Editing a minibinder against CheW

The target is the chemotaxis protein CheW from a Leptospiraceae bacterium: MRKICTFKVNETSFGIDVLKVLGVLFQTDVVRVPHANKSIQGVILHRGQILTVVDLRKKFEMPDRAPDQKPLHTIVKTKRGLVSFLVDEVGEIQDIQQNTRMEISKQVMGIDSFFVSHSYKINGVLLSIIDAEKIIDMKSELSM

The starting minibinder is: NNGLTKEERDKIILWKFFKIAGKALKEIEAAKKKDRKAIKKKYSKKLNKYIKKLVELPLLAEDSKAALKKIDNYVQ

Predicted complex (target, then binder):
Amino acid sequence: MRKICTFKVNETSFGIDVLKVLGVLFQTDVVRVPHANKSIQGVILHRGQILTVVDLRKKFEMPDRAPDQKPLHTIVKTKRGLVSFLVDEVGEIQDIQQNTRMEISKQVMGIDSFFVSHSYKINGVLLSIIDAEKIIDMKSELSM
Amino acid sequence: NNGLTKEERDKIILWKFFKIAGKALKEIEAAKKKDRKAIKKKYSKKLNKYIKKLVELPLLAEDSKAALKKIDNYVQ
């Protein structure tokens, strides 16, 4: 992991390995799925495939977006196939340097450390690398 | 160039395009209709630079063209 696609969710910086990113979509119609987990906004059709849409604000227990705020879909490769993560803003590409690594803690990140694989401080900014597999893992596996 | 695979370079270009396109669209959506052409023009050099690279990459070109179309729809 050496190049990170960075993005913001509620003003907090996150990242994911560039090799896991397959695309970005603007303002695509989401078909809502009744009674899904609250973090699941619904599904989208992309290149003939149905992709689950995870709202990272809800997953990280952050406030909802303002009504006029329009998120972006980041299409991500996982072991279970392609998924969409809703993010608020696309950020810079960052290089990872081992000497910038920080300890993972909820107090520093403001979110559950379970969803973060690595943290770095790069040019004064905390960057938390998300664990896409844990984000898409439905709620039953950790406590059961 | 020597430290990056082709796949990494292509995805970096894609991400950089969407960073600029996302910023442009956000500014255009927030602006009055009369100002939207000027905002699109402000970003057009960088967007054209990246889109030229992306149209040679078939799987990535479709998403990038769709983003430009959404920007253009707001300017109309």

All structures and binding outcomes here are computer predictions, not measurements.

What does K11L+F18L+A21M+L25M do? In the binder's first helix, Lys11 lies against target Val18, Leu19 and Val21 and hydrogen bonds to the backbone there. Binder Phe18, Ala21 and Leu25 surround target Phe26.

Result: Predicted affinity falls steeply, and no reliable pose emerges. Leucine cannot make lysine's side-chain hydrogen bonds, which may contribute. The starting design remains the parent sequence, the best so far.

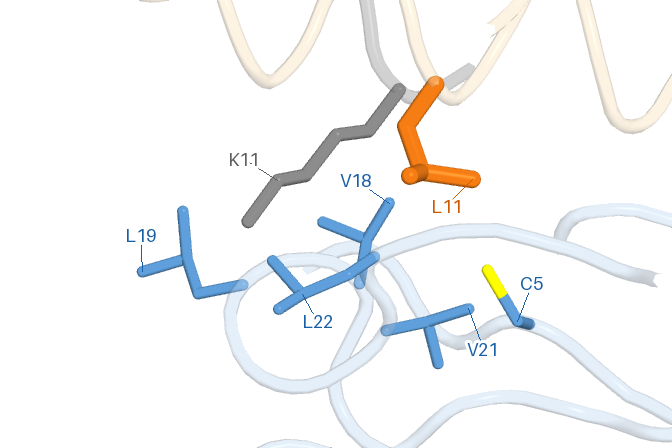
K11L near target Val18, Leu19 and Val21, with the old side chain gray, the new one orange and target residues blue. The close-ups each come from a single predicted structure, whose polar contacts are dashed; the text goes by what most predictions agree on, which may be fewer bonds.

How does L47V fare? Binder Leu47, in the second helix, has no lasting contact with the target.

Result: The mutant scores far below the parent and cannot be placed with confidence. Contacts do not explain this, though valine may support the helix less well.

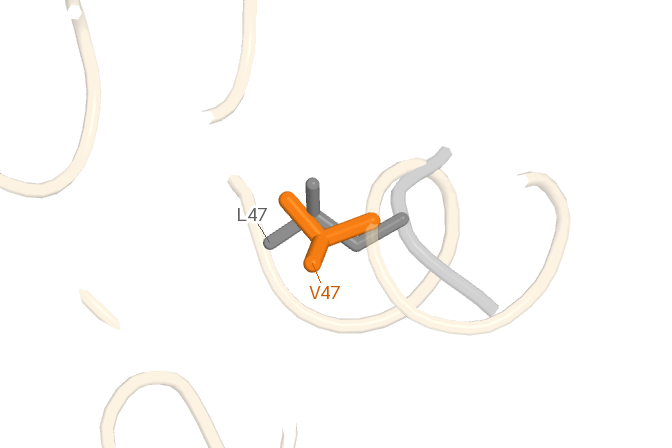
L47V, with no target residue close enough to draw.

What about I12K+K19E+E29N+L59K? Along the binder's first helix, Ile12 touches target Lys3 and Ile93, Lys19 pairs with target Glu92, and Glu29 bonds to target Gln27 and Lys70. Binder Leu59 makes a backbone hydrogen bond with target Arg47.

Result: Computed binding drops sharply, leaving the pose uncertain. Each edit could put like charges together or remove a favorable pairing, so none can be singled out.

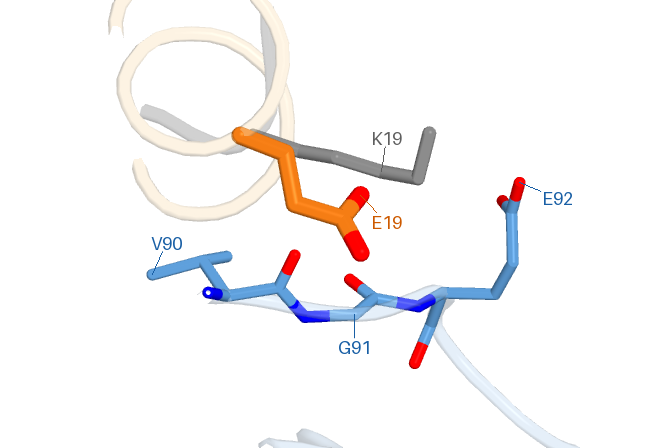
K19E beside target Val90, Gly91 and Glu92.

What happens with L4I+E8M+K19E+D63L? The binder's loop residue Leu4 touches target Lys3. Binder Glu8, Lys19 and Asp63 form salt bridges with target Arg2, Glu92 and Arg47, respectively.

Result: This is expected to be a much weaker binder, with no dependable pose. Giving up those charge pairs together is a plausible cause.

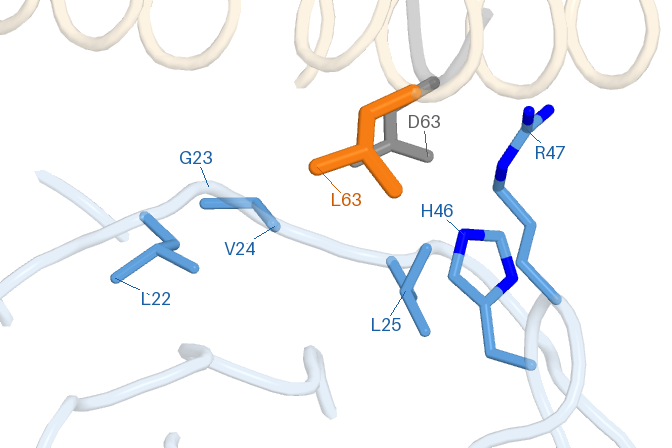
D63L near target Leu25, His46 and Arg47.

How does E8D do alone? Besides pairing with target Arg2, binder Glu8 rests on target Leu19.

Result: Predicted affinity plunges and the pose is unresolved. Aspartate keeps the charge, so its shorter reach or poorer fit to a helix may be responsible.

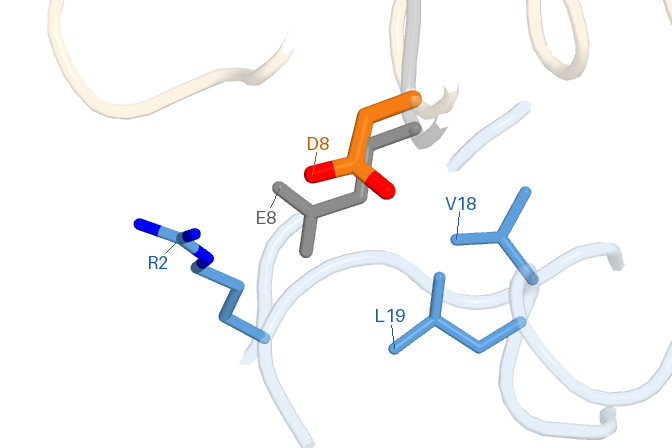
E8D near target Arg2, Val18 and Leu19.

What comes of K11H+L14R+E62R+D63V? Binder Lys11 bonds to the target backbone, and binder Leu14 grazes target Leu22 and Gly23. In the binder's third helix, Glu62 brushes target Arg47 while Asp63 pairs with it.

Result: The mutant scores far lower, without a trustworthy pose. Removing acids and adding arginine near target Arg47 could be repulsive, though the other edits may also matter.

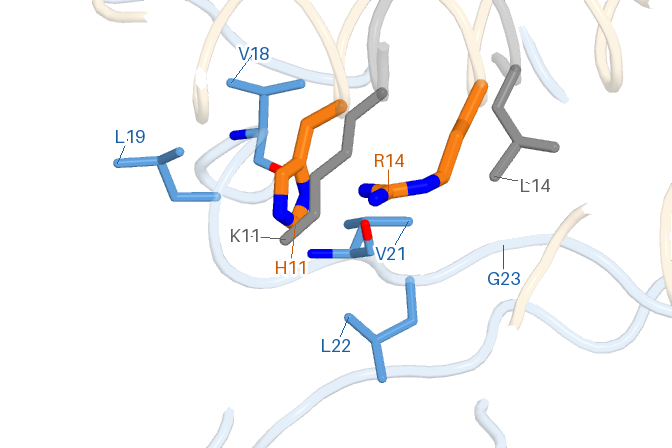
K11H+L14R beside target Val18, Leu19, Val21, Leu22 and Gly23.

What is the effect of L4Q+A21I+L25H+A67F? Binder Leu4 meets target Lys3, while binder Ala21, Leu25 and Ala67 all contact target Phe26.

Result: Computed binding goes far down, and no clear pose is found. Bulkier replacements for the alanines may crowd the target's aromatic ring.

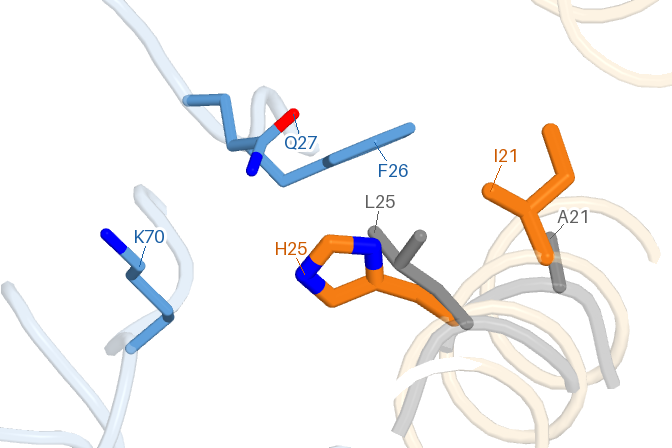
L25H+A21I near target Phe26, Gln27 and Lys70.

And E8D+K11E+L25E+E29H? Binder Glu8 and Lys11 flank target Leu19, binder Leu25 covers target Phe26, and binder Glu29 bonds to target Gln27 and Lys70.

Result: A far weaker binder is expected, its placement uncertain. E8D is heavily penalized alone, so little can be inferred about the other edits.

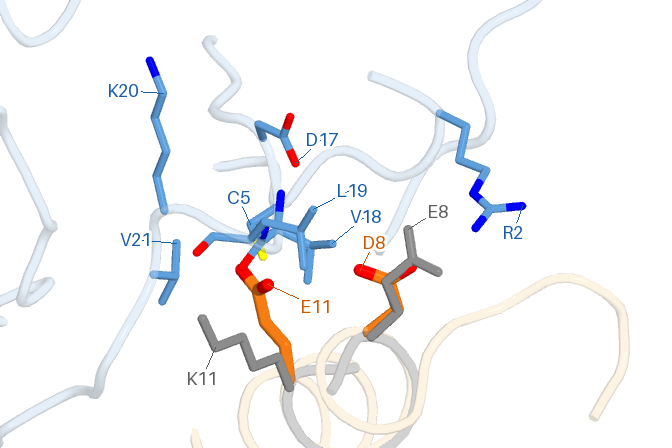
K11E+E8D near target Arg2, Val18, Leu19 and Val21.

What does I28V do? Binder Ile28 sits in the first helix and makes no consistent target contact.

Result: Predicted affinity rises, and this mutant becomes the parent sequence. Val28 also stays clear of the target, but binder Glu62 gains a salt bridge with target Arg47. The smaller side chain may subtly alter how the helices settle.

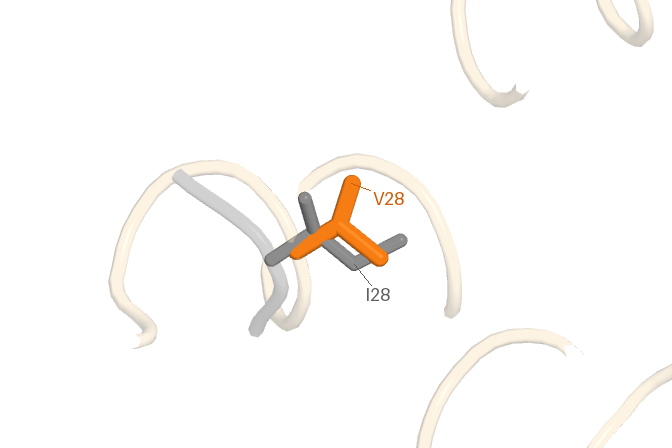
I28V, with no target residue close enough to draw.

How does E7K fare? Binder Glu7, early in the first helix, leans on target Leu19.

Result: It scores below the parent sequence. Lys7 keeps that contact, but binder Lys11 loses its hydrogen bond to the target's Leu19 backbone, and binder Tyr74 no longer rests against target Gln27. The new positive charge may displace nearby Lys11.

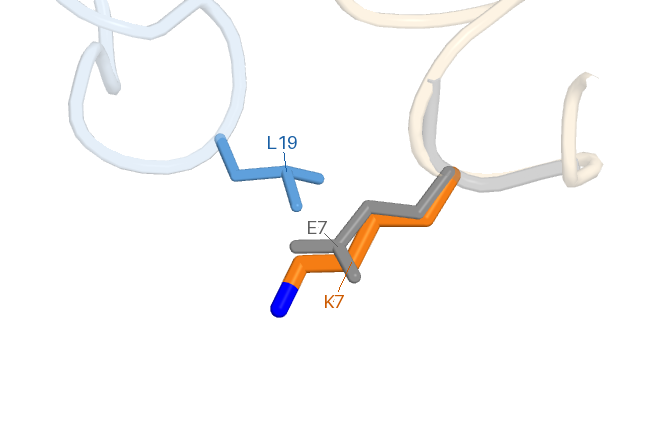
E7K beside target Leu19.

What about E7P+K11Y+E29D? Binder Glu7 and Lys11 both touch target Leu19, with Lys11 also bonding to the backbone. Binder Glu29 hydrogen bonds to target Gln27.

Result: Computed binding falls a long way, with no credible pose. Proline could disturb the helix, tyrosine may fit lysine's site poorly, and aspartate may fall short of target Gln27.

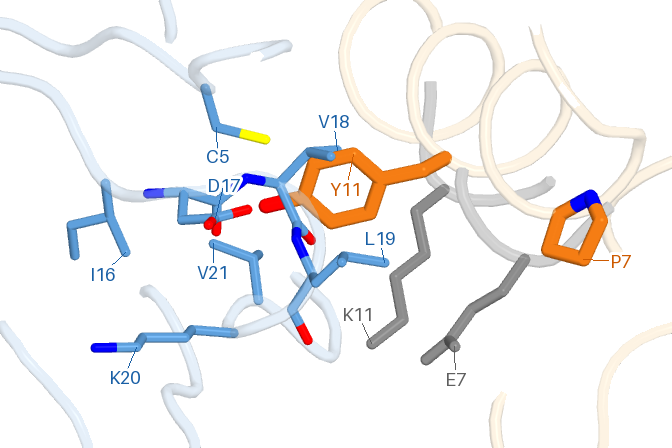
K11Y+E7P near target Val18, Leu19 and Val21.

What happens with L4D+L25S+E29Q+Y74W? Binder Leu4 touches target Lys3, and binder Leu25 covers target Phe26 and Gln27. Binder Glu29 and Tyr74 hydrogen bond to target Gln27, with Tyr74 also reaching target Lys70.

Result: The mutant ranks far lower in predicted affinity and has no settled pose. Losing the leucines' nonpolar surface and tyrosine's hydroxyl could each contribute.

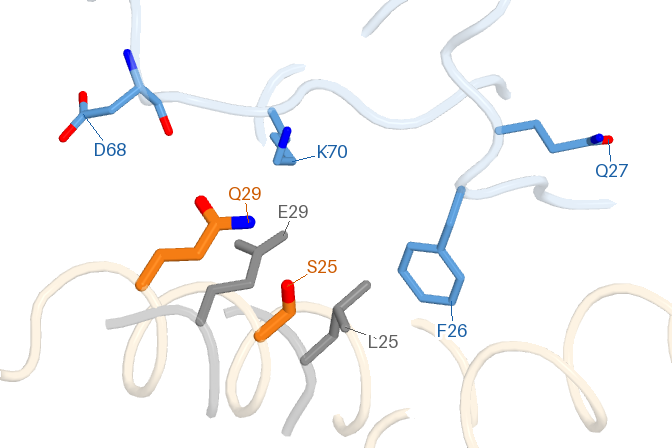
E29Q+L25S near target Phe26, Gln27 and Lys70.

What comes of L4K+E8Q+K11R+K19N? Binder Leu4 contacts target Lys3, binder Glu8 and Lys11 meet target Leu19, and binder Lys19 pairs with target Glu92.

Result: A weaker binder is expected. Binder Gln8 and Arg11 touch more of the target, and binder Asn19 bonds to the backbone of target Val90 and Gly91. However, the salt bridges to target Glu92 and Arg47 disappear, as do the contacts with target Lys3 from position 4 and Gln27 from position 74. These losses seem to outweigh the gains.

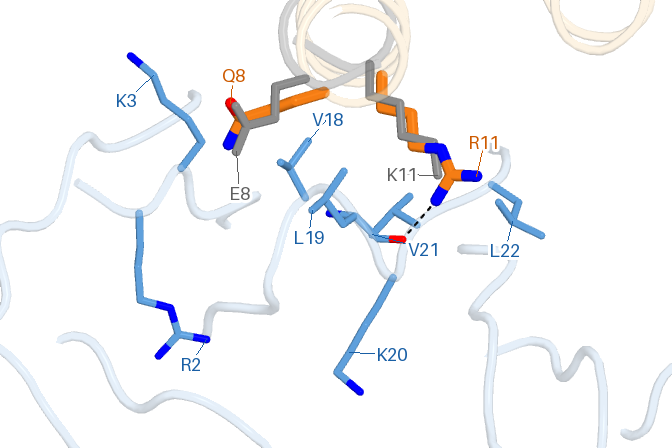
K11R+E8Q near target Lys3, Val18, Leu19 and Leu22.

How does W15F+K19E+E62K do? Binder Trp15 nestles among target Cys5, Val21, Val24, Thr74, Val90 and Ile93, hydrogen bonding to the backbone of target Thr6 and Gly91. Binder Lys19 and Glu62 pair with target Glu92 and Arg47.

Result: Predicted affinity falls heavily. Binder Phe15 occupies the pocket but misses target Val21, Thr74 and the hydrogen bonds. Both salt bridges vanish, and binder Glu19 faces the like charge of target Glu92. Poorer filling and repulsion probably combine.

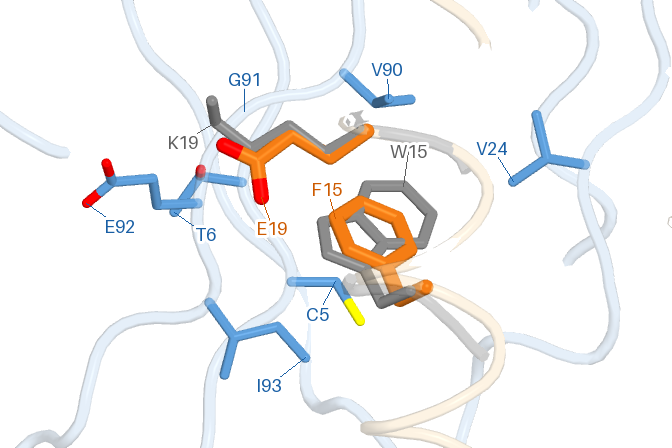
W15F+K19E near target Cys5, Val24, Val90, Glu92 and Ile93.

What does W15Y do alone? Binder Trp15 supplies both nonpolar bulk and backbone hydrogen bonding in that pocket.

Result: It scores far below the parent sequence, and the pose shifts. Binder Tyr15 touches target Leu45 instead, and contacts with target Leu19, Gln27 and Arg47 are lost elsewhere. Tryptophan's larger ring and its NH group appear to anchor the binder.

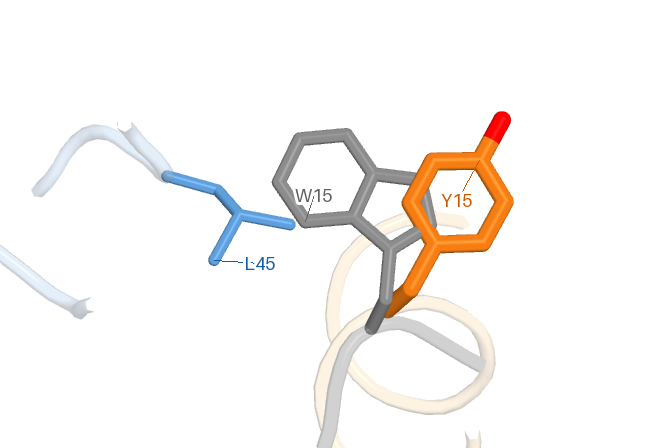
W15Y beside target Leu45, with the old binder overlaid on the new pose.

What is the effect of K26R+L57A+D63M? Binder Lys26, in the first helix, and Leu57, in a loop, have no persistent target contacts. Binder Asp63 touches target Leu25, hydrogen bonds to target His46 and pairs with target Arg47.

Result: Computed binding goes up, making this the new parent sequence. Binder Arg26 forms a salt bridge with target Glu89, Met63 settles on target Leu22 and Gly23, and Leu59 now lies against target Arg47. Binder Ala57 stays out of contact. Arginine's reach and methionine's flexible nonpolar chain may both help. Leucine and valine at 63 appear only in low-scoring combinations, so they cannot be fairly compared.

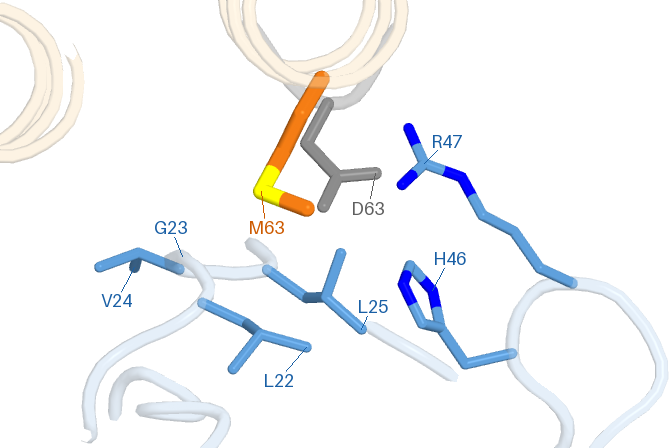
D63M near target Leu22, Gly23, Leu25, His46 and Arg47.

What about L14G+G22A+K49D+L59D? Binder Leu14 skims target Leu22 and Gly23, and binder Gly22 only brushes target Phe26. Binder Lys49 makes no regular contact, while binder Leu59 lies against target Arg47.

Result: The mutant is expected to be a stronger binder and is carried forward. Binder Ala22 contacts target Phe26 and Val90, and binder Asp59 forms a salt bridge with target Arg47. Binder Gly14 and Asp49 hold no steady contacts. Binder Phe18 shifts from target Phe26 toward Gly23, Arg26 gains contacts with target Leu72 and the Asp88 backbone, and Lys11 loses some of its contacts. Filling a small gap and adding a charge pair are plausible benefits, though neither is tested alone.

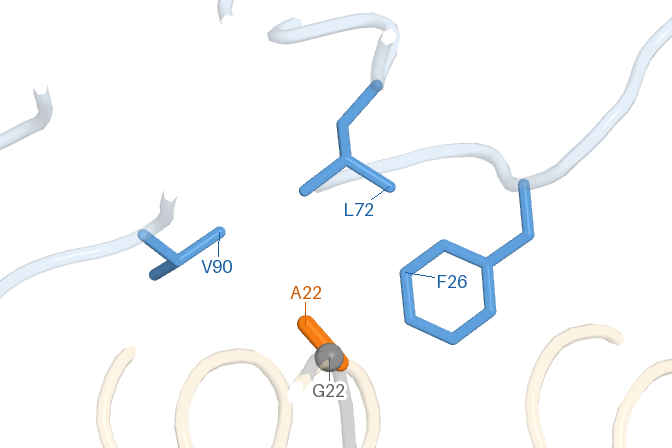
G22A near target Phe26, Leu72 and Val90.

Which design is best overall? It combines I28V, K26R+L57A+D63M and L14G+G22A+K49D+L59D, scores far above the start, and has a confidently predicted interface: NNGLTKEERDKIIGWKFFKIAAKALREVEAAKKKDRKAIKKKYSKKLNDYIKKLVEAPDLAEMSKAALKKIDNYVQ

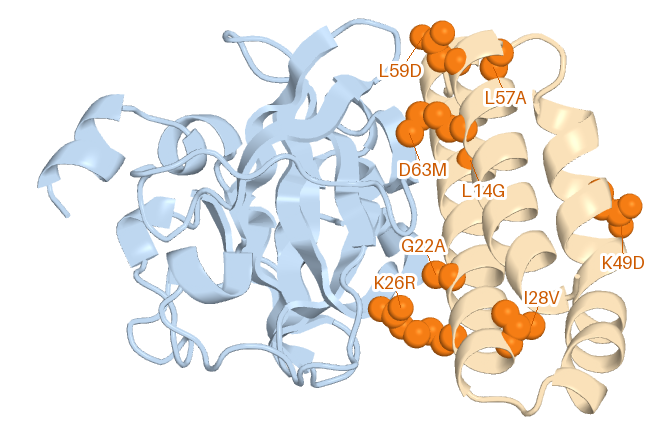
The final complex, with the target pale blue, the binder pale orange and side chains that differ from the start as orange spheres.

What does this target want from a binder? The predictions favor tryptophan at binder position 15, in the pocket lined by target Cys5, Val21, Val24, Val90 and Ile93. Beside it, they favor binder Glu7, Glu8 and Lys11 around target Leu19, with Ile12 against target Ile93.

Evidence for the rest comes mainly from combined edits and modelled contacts. Target Phe26 suits a nonpolar surround of binder Leu25 and small alanines at 21, 22 and 67, while target Gln27 takes hydrogen bonds from binder Glu29 and Tyr74. Binder Met63 covers the target strand from Leu22 to Leu25, and binder Arg26 reaches the target backbone at Lys70 and Asp88. Charges are best kept complementary, with binder Lys19 opposite target Glu92 and acids at 59 and 62 opposite target Arg47.

The predictions disfavor smaller aromatics at binder position 15, aspartate at 8, lysine at 7 and, less certainly, charge reversals at 19 or 62. Positions outside the interface also need care, since valine is favored at 28 but strongly disfavored at 47.